A binder for ribosome-binding factor A from Opitutaceae faces a mixed chemical problem. At the site considered here, where a helical surface meets a strand, hydrophobic side chains lie among acids and arginines. A nanobody must cover the greasy parts without leaving the neighboring charges buried and unpaired. None of these nanobodies was made or assayed, so every structure and binding effect is a computed prediction.

Target sequence: MSNRTIRIAELVQRELGTYLHTKYKQEAVAITVAGVEVAPDLKTGKVFFSIFGDDETVAERFRWLLRKRGELRRELAKHIKIKHSPDWVFQMDEAINRGNRVLDLLDDIDRADRDREKETNE

Starting nanobody: EVQLVESGGGLVQPGGSLRLSCAASGYPIRHYLMGWYRQAPGKGREFVAAILGSRNPFYADSVKGRFTISRDNSKNTVYLQMNSLRAEDTAVYYCAAESTSGGGQEYWGQGTQVTVSS

Backbone model:
Amino acid sequence: MSNRTIRIAELVQRELGTYLHTKYKQEAVAITVAGVEVAPDLKTGKVFFSIFGDDETVAERFRWLLRKRGELRRELAKHIKIKHSPDWVFQMDEAINRGNRVLDLLDDIDRADRDREKETNE
Amino acid sequence: EVQLVESGGGLVQPGGSLRLSCAASGYPIRHYLMGWYRQAPGKGREFVAAILGSRNPFYADSVKGRFTISRDNSKNTVYLQMNSLRAEDTAVYYCAAESTSGGGQEYWGQGTQVTVSS
Repeated sequence: MSNRTIRIAELVQRELGTYLHTKYKQEAVAITVAGVEVAPDLKTGKVFFSIFGDDETVAERFRWLLRKRGELRRELAKHIKIKHSPDWVFQMDEAINRGNRVLDLLDDIDRADRDREKETNE
Repeated sequence: EVQLVESGGGLVQPGGSLRLSCAASGYPIRHYLMGWYRQAPGKGREFVAAILGSRNPFYADSVKGRFTISRDNSKNTVYLQMNSLRAEDTAVYYCAAESTSGGGQEYWGQGTQVTVSS
């Protein structure tokens, strides 16, 4: 991981967190930007969210984030001076839940294999 | 464009079971937050269950321990196994999909009626 991708990830985390809590104070009160990863080619990235609440709240707030994804990507593009803005995939931060980490990893591997297989057929 | 079709609803006695299916077409469900919602007469649509990329599903407190959401990516289908059904579970059940990437598209099925009555 290059110093450039690390610096971009830190900037995205800070700017996205600030924007959410400034513009969407009440709507984002339970939401934290827990981490950001940027691909080396700067074309894609991942934003990991931590959301406080019961299952219903977490699911509903994550759906809210998904509906805001386009706006958030456009806002980040204003602050991050990259010629081509990364496509940001929103994910939940589940790294702290050790009890389910092995199962999450196995599911991610299976999903990646199926994605590659279907991408080839399409 | 994703299309969602629910099935498996019907009339069931209290304590009984039903399995709902949501068949998706147009795009693989693994790229979506998949969920079940329900709407009883005169009430708003309420969250039931959701599954996202991992095997750690989300459940409303009112259905935990009784309902199980699952998916079969090879059939592009999401399921809701409903056990120990109660009269208050009577509702139209809707399947929903929300993209985790791209432009934030959401899709809904037409709904399937579940009636729990003696």

Residues are numbered sequentially along each chain rather than by an antibody scheme, and they belong to the nanobody unless labeled as the target's. In the starting model, framework residues F47 and F58 of CDR2 covered the helix around target A59, while L33 and L52 met target L66 and F62, respectively. Y37, E98 and E106 made polar contacts with target R63.

## Design 1: N56G + T100S

With N56G + T100S, predicted binding was weaker than for the starting nanobody. N56, in CDR2, had only grazed target E94, but T100, in CDR3, had packed against target L66 and formed a backbone hydrogen bond with target F90. The variant had no reliable pose. Losing threonine's methyl group may have loosened that packing, although the glycine could also have contributed.

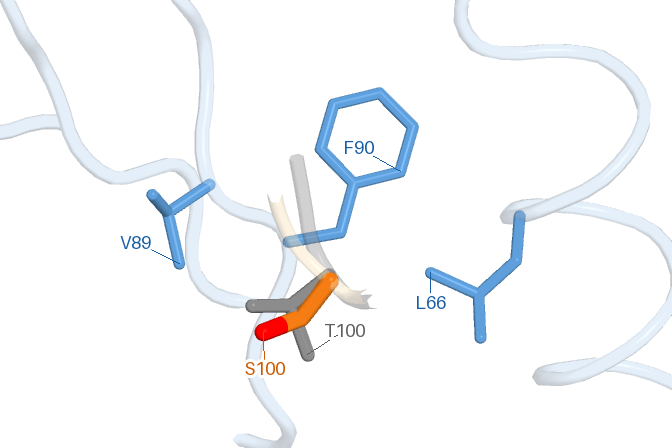
T100S beside target L66, V89 and F90, with the old side chain in gray, the new one in orange and target residues in blue. Dashes in these pictures mark polar contacts in a single prediction; only those that persist from model to model count as bonds in the text.

## Design 2: Y32E + N56S

The predicted effect of Y32E + N56S was negative. Position 32, in CDR1, made no consistent target contact as either residue, and serine at 56 lost only the marginal touch on target E94. These contacts do not explain the decline.

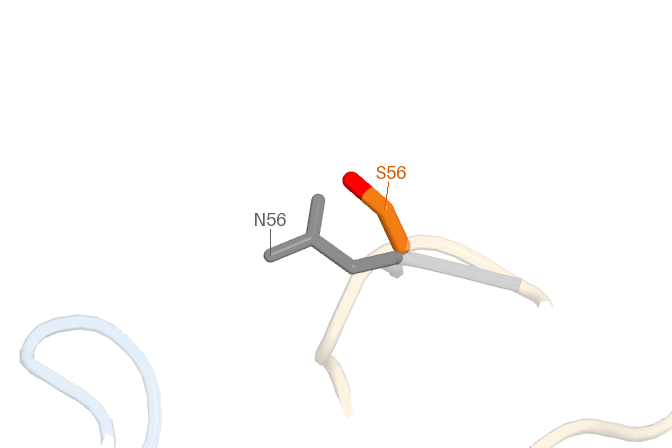
N56S, with the old binder laid onto the new pose and no target residue close enough to draw.

## Design 3: R30W + F58R

R30W + F58R made predicted binding much weaker. R30, in CDR1, had no steady partner, whereas the F58 ring had rested on target D55, V58 and A59. The variant could not be placed with confidence. Despite the nearby acids, a flexible, charged arginine may be a poor substitute for a flat hydrophobic surface, though R30W was not tested separately.

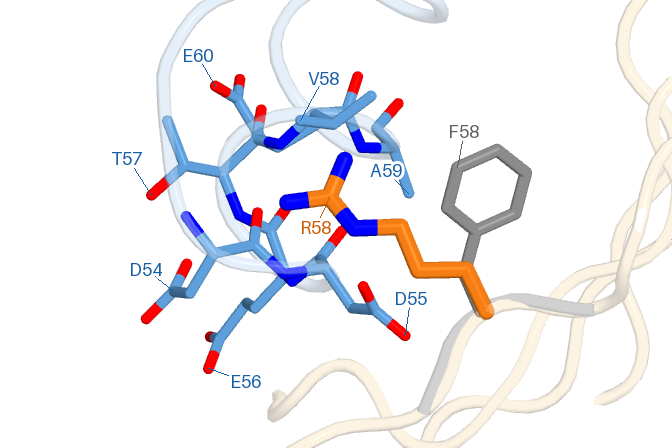
F58R laid onto the earlier pose, beside target D54 through E60.

## Design 4: F58H + T100P

F58H + T100P also had a large negative predicted effect. Two packing positions changed at once, and no dependable pose remained. Histidine is smaller and more polar than phenylalanine, while proline lacks a backbone NH and might disrupt the pairing with target F90. Either could account for the loss.

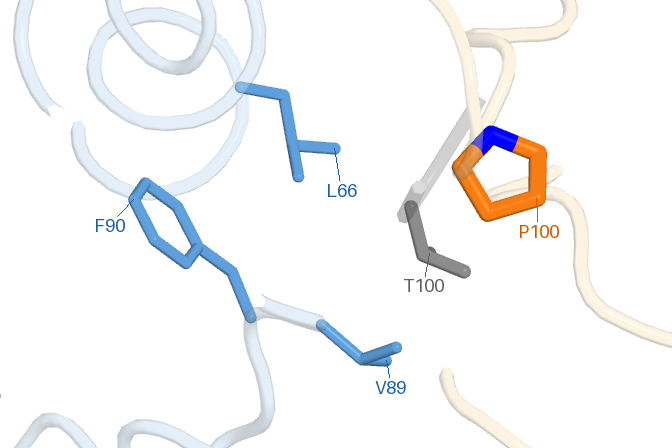
T100P laid onto the earlier pose, near target L66, V89 and F90.

## Design 5: L33F

The single mutation L33F strengthened predicted binding and gave the best design so far. In CDR1, leucine had touched target R63 and L66; phenylalanine kept both and reached target A59 and F62. The pose shifted, with S101 gaining a backbone hydrogen bond to target R69 and K64 losing its packing on target D55. The broader ring probably covered the helix more completely, including the nonpolar stem of the arginine.

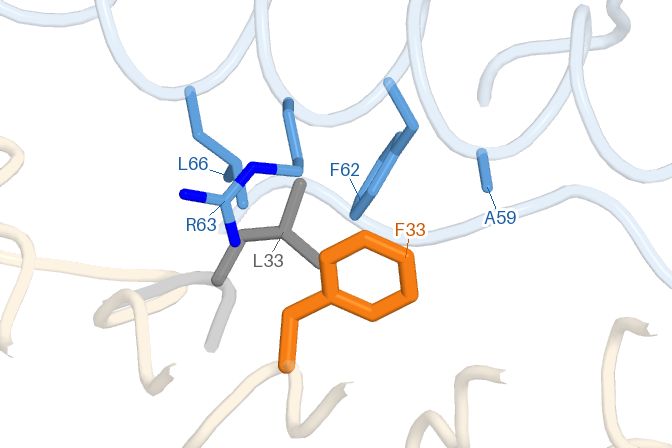
L33F among target A59, F62, R63 and L66.

## Design 6: L52M + G104R

Adding L52M + G104R to design 5 left predicted binding far weaker. L52, in CDR2, had packed against target F62 and M92, and G104, in CDR3, had skimmed target L66 and R69. With no trustworthy pose, the cause is uncertain. Arginine might have crowded the loop and repelled target R69, or methionine might have packed less firmly.

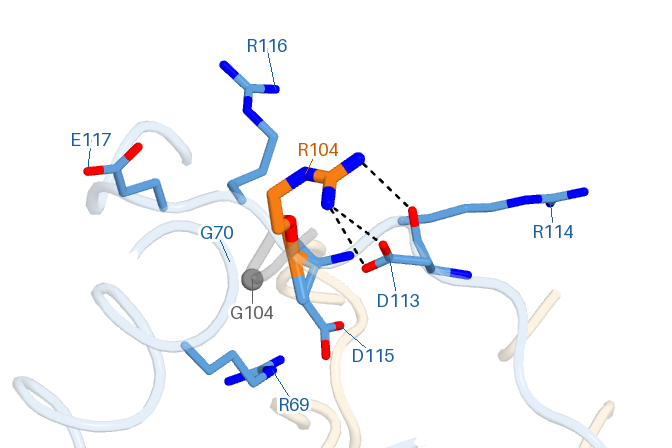
G104R with target R69, G70 and D113 through E117.

## Design 7: S54R

S54R left predicted binding essentially unchanged, and design 5 was retained. The CDR2 serine had no regular contact, and the longer arginine only brushed target D104. Such a glancing approach to an opposite charge apparently added little.

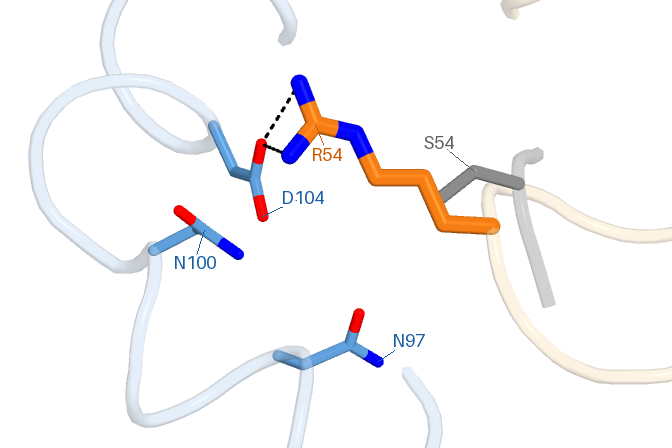
S54R near target N97, N100 and D104.

## Design 8: H31D + L52I

For H31D + L52I the predicted effect was positive, and this became the best design so far. Position 31, in CDR1, had no stable contact before or after, and I52 packed on target F62 and M92 as leucine had. The pose moved: F33 lost its packing on target F62 and L66, and Y37 its packing on target R63. The contacts therefore do not explain the gain, and neither mutation can be credited alone.

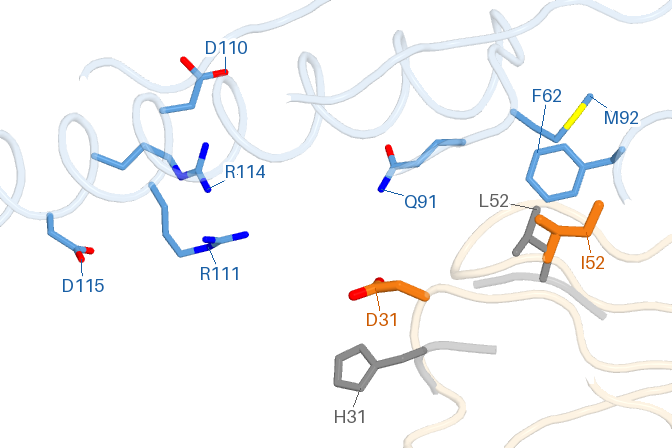
L52I and H31D with target F62, Q91, M92, D110, R111, R114 and D115.

## Design 9: E98Y + G104L

Predicted binding was weaker with E98Y + G104L than in design 8. In CDR3, E98 had formed a salt bridge with target R63 and packed on target L66; tyrosine instead hydrogen-bonded to and lay against that arginine. L104 newly reached target R67, and F33 and Y37 recovered some packing. The added contacts may not have repaid the loss of a charge pair.

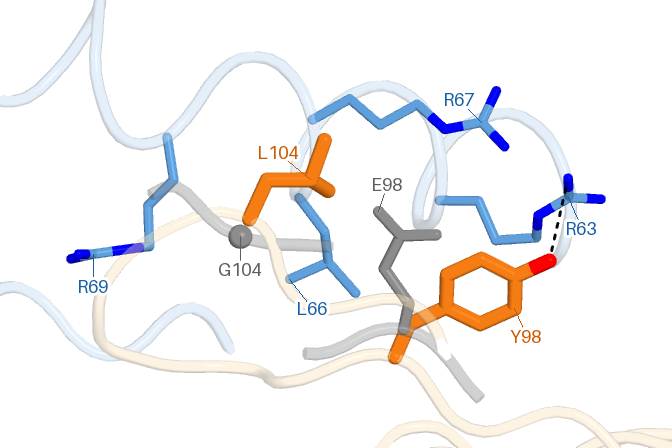
E98Y and G104L with target R63, L66, R67 and R69.

## Design 10: I52Y

On its own, I52Y had a negative predicted effect. Tyrosine kept the contact with target F62 and hydrogen-bonded to the backbone of target F90, but gave up target M92. F33 and F58 also gained packing. A compact aliphatic side chain seems to suit this spot better than a large ring with a polar tip.

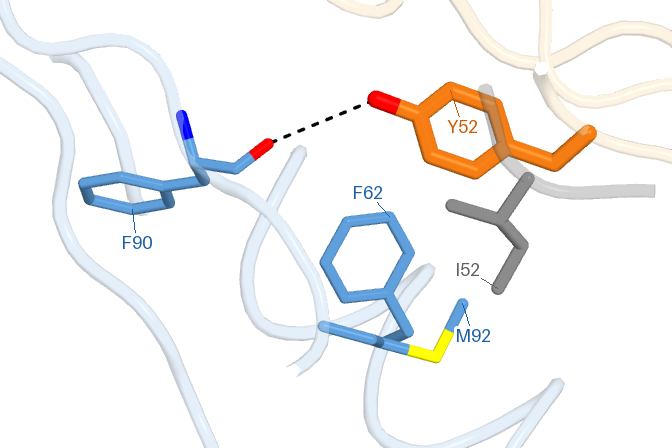
I52Y beside target F62, F90 and M92.

## Design 11: F33I + F58I

F33I + F58I sharply weakened predicted binding. F33 had covered target A59 and R63, and F58 target D55 and V58; without the two rings, the pose became uncertain. Isoleucine is also hydrophobic, which suggests that size or shape mattered at one or both positions.

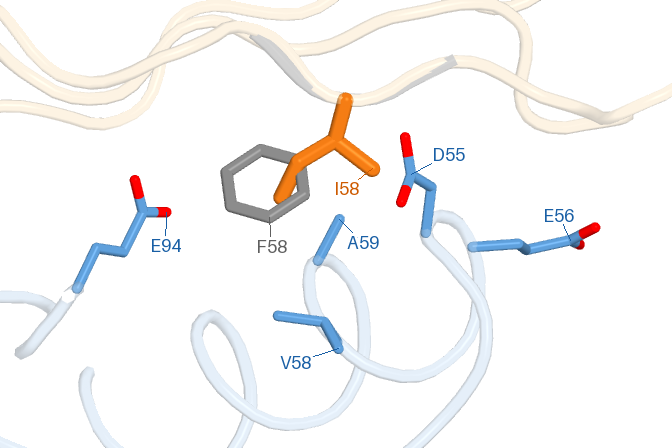
F58I laid onto the earlier pose, near target D55, E56, V58, A59 and E94.

## Design 12: R55G + S101P

The predicted effect of R55G + S101P was neutral, so design 8 stayed in place. Glycine removed the faint contacts of CDR2 residue R55 with target M92 and E94, while proline in CDR3 grazed target R69 as serine had. F58 and E98 picked up packing on target A59 and R63, respectively, without evident benefit.

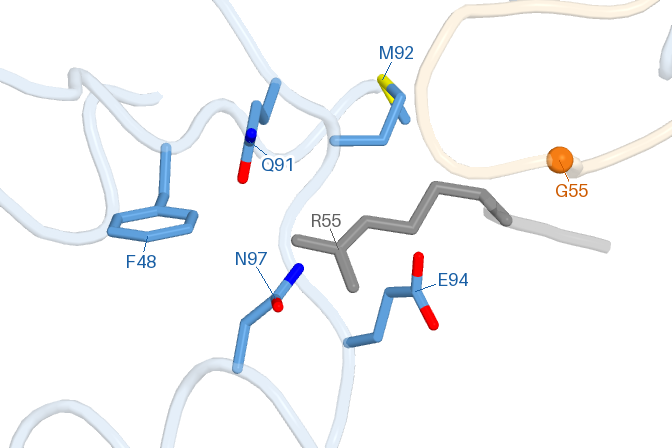
R55G with target F48, Q91, M92, E94 and N97.

## Design 13: F33Q + E98F

With F33Q + E98F, predicted binding was much weaker. Both original residues had engaged target R63, one by packing and the other by a salt bridge. The model no longer settled on a pose, plausibly because that arginine lost both its hydrophobic cover and a countercharge.

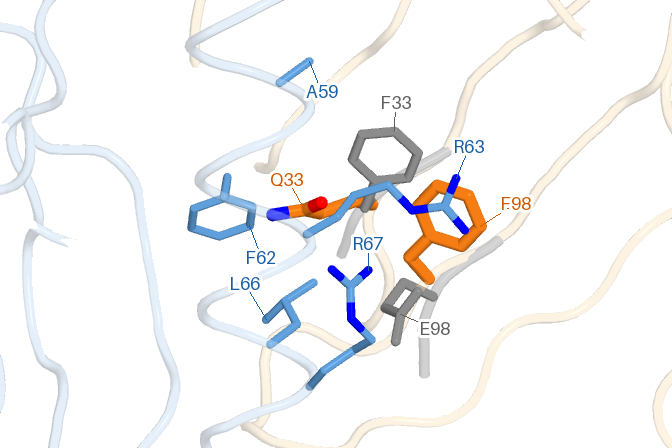
F33Q and E98F laid onto the earlier pose, with target A59, F62, R63, L66 and R67.

## Design 14: S54R

S54R, now made in design 8, again had no appreciable predicted effect and was not kept. This time the arginine formed a salt bridge with target D108, where serine had no lasting contact. Peripheral charge pairs often yield little, because water solvates both partners well.

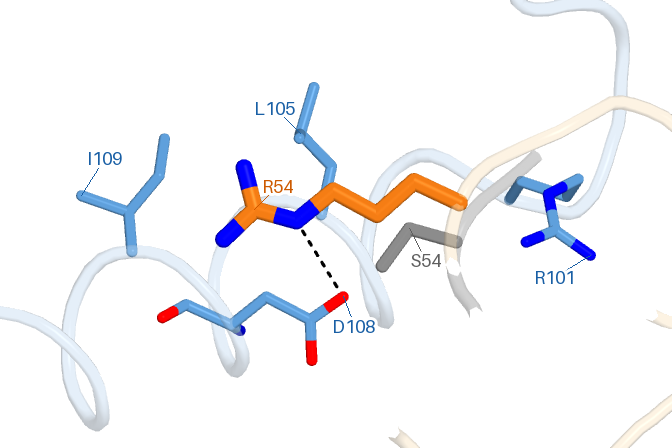
S54R, with the old binder laid onto the new pose, near target R101, L105, D108 and I109.

## Design 15: S99N + E106L

The CDR3 pair S99N + E106L weakened predicted binding. Position 99 went from a slight touch on target R69 to a backbone hydrogen bond, but leucine at 106 replaced a salt bridge to target R63 with simple packing. As in design 9, removing an acid from this arginine is the likelier cause, though it was not isolated.

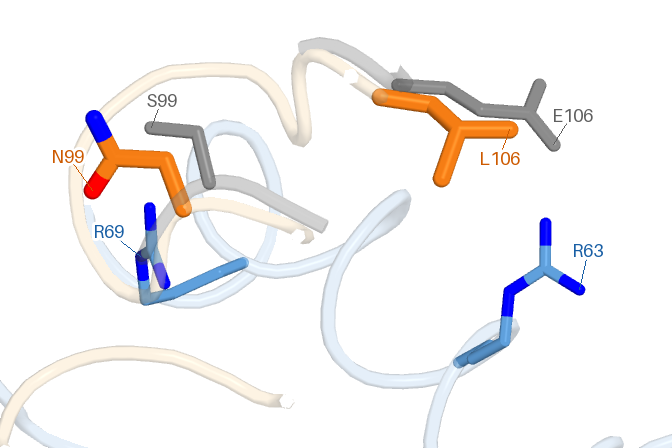
E106L and S99N with target R63 and R69.

## Design 16: T100I

Predicted binding was about the same with T100I, and the mutation was dropped. In design 8, threonine packed on target L66 and made a backbone hydrogen bond to target R69; isoleucine only skimmed both. The contacts do not show why this cost nothing, although both residues are β-branched and may shape the loop similarly.

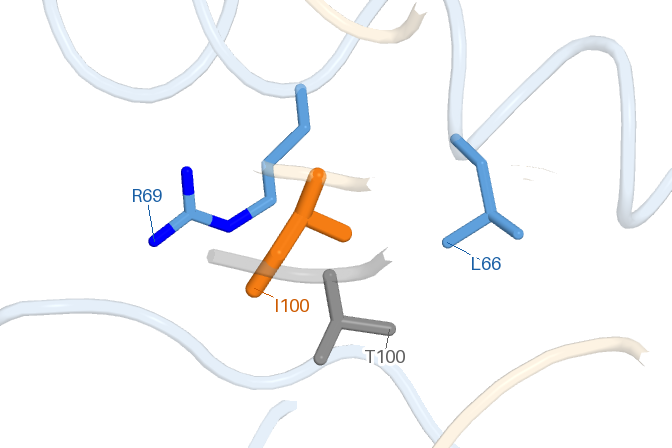
T100I beside target L66 and R69.

## Design 17: R55G + S101G

R55G + S101G gave stronger predicted binding than design 8 and replaced it as the best design so far. G55 barely reached target E94, and I52 lost its packing on target M92. However, G101, where serine had only brushed target R69, now made a backbone hydrogen bond to it, as did S99, and G102 gained one to target D87. Design 12 differed only in having proline at 101, which points to the glycine there. Its flexibility probably let the CDR3 backbone turn toward these partners.

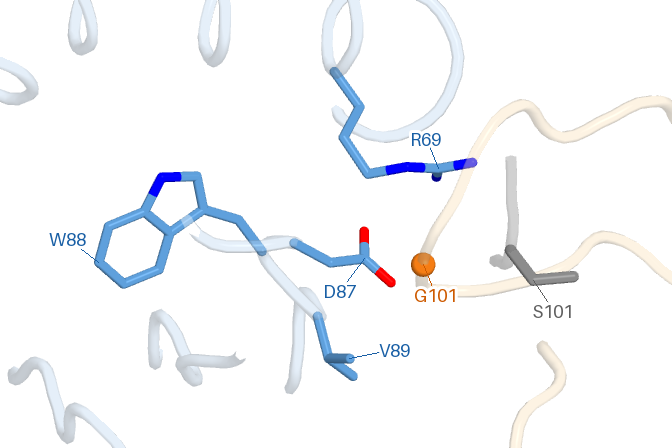
S101G, with the old binder laid onto the new pose, near target R69, D87, W88 and V89.

## Design 18: F33T + T100I

Introduced into design 17, F33T + T100I had a strongly negative predicted effect. F33 had packed on target A59 and R63, while T100 had packed on target F62 and L66 and paired with the backbone of target F90. No credible pose emerged. The earlier tolerance of T100I casts suspicion on F33T, but the loop's contacts had changed since that test.

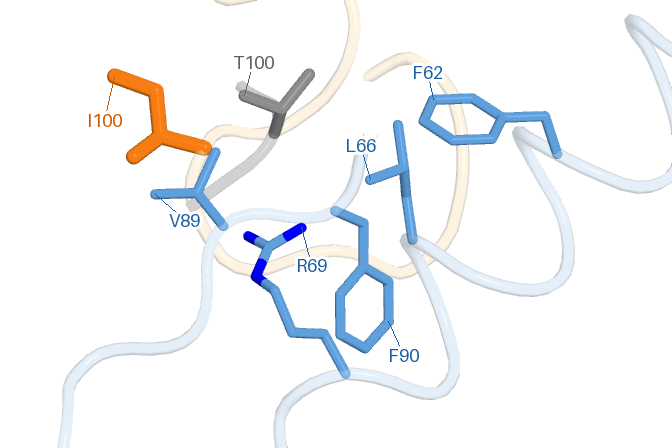
T100I laid onto the earlier pose, with target F62, L66, R69, V89 and F90.

## What the predictions favor

Design 17 was the best overall, carrying H31D + L33F + L52I + R55G + S101G. Its interface was modeled with confidence, and its predicted binding was far stronger than at the start.

Final nanobody: EVQLVESGGGLVQPGGSLRLSCAASGYPIRDYFMGWYRQAPGKGREFVAAIIGSGNPFYADSVKGRFTISRDNSKNTVYLQMNSLRAEDTAVYYCAAESTGGGGQEYWGQGTQVTVSS

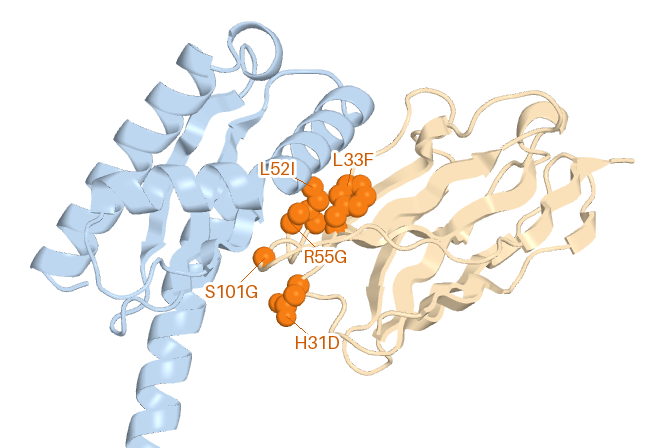
The final complex, with the target in pale blue, the binder in pale orange and side chains that differ from the start as orange spheres.

The predictions favor hydrophobic cover for the target helix: phenylalanines at binder positions 33 and 58, supported by F47, and a compact aliphatic residue at 52 against target F62. Target R63 appears best served by two acids, E98 and E106, together with a hydrogen bond from Y37. K64 paired with target D55 in both the starting and final models, but was never varied. In CDR3, the models favor T100 against target F62 and L66, and glycine at 101 in a loop whose backbone bonds to target R69, D87 and F90.

The changes to avoid are a tyrosine at 52 and, on the evidence of paired mutations, losing either phenylalanine, neutralizing either acid or adding bulk at 104. Reaching for outlying charges from position 54 brought no predicted gain.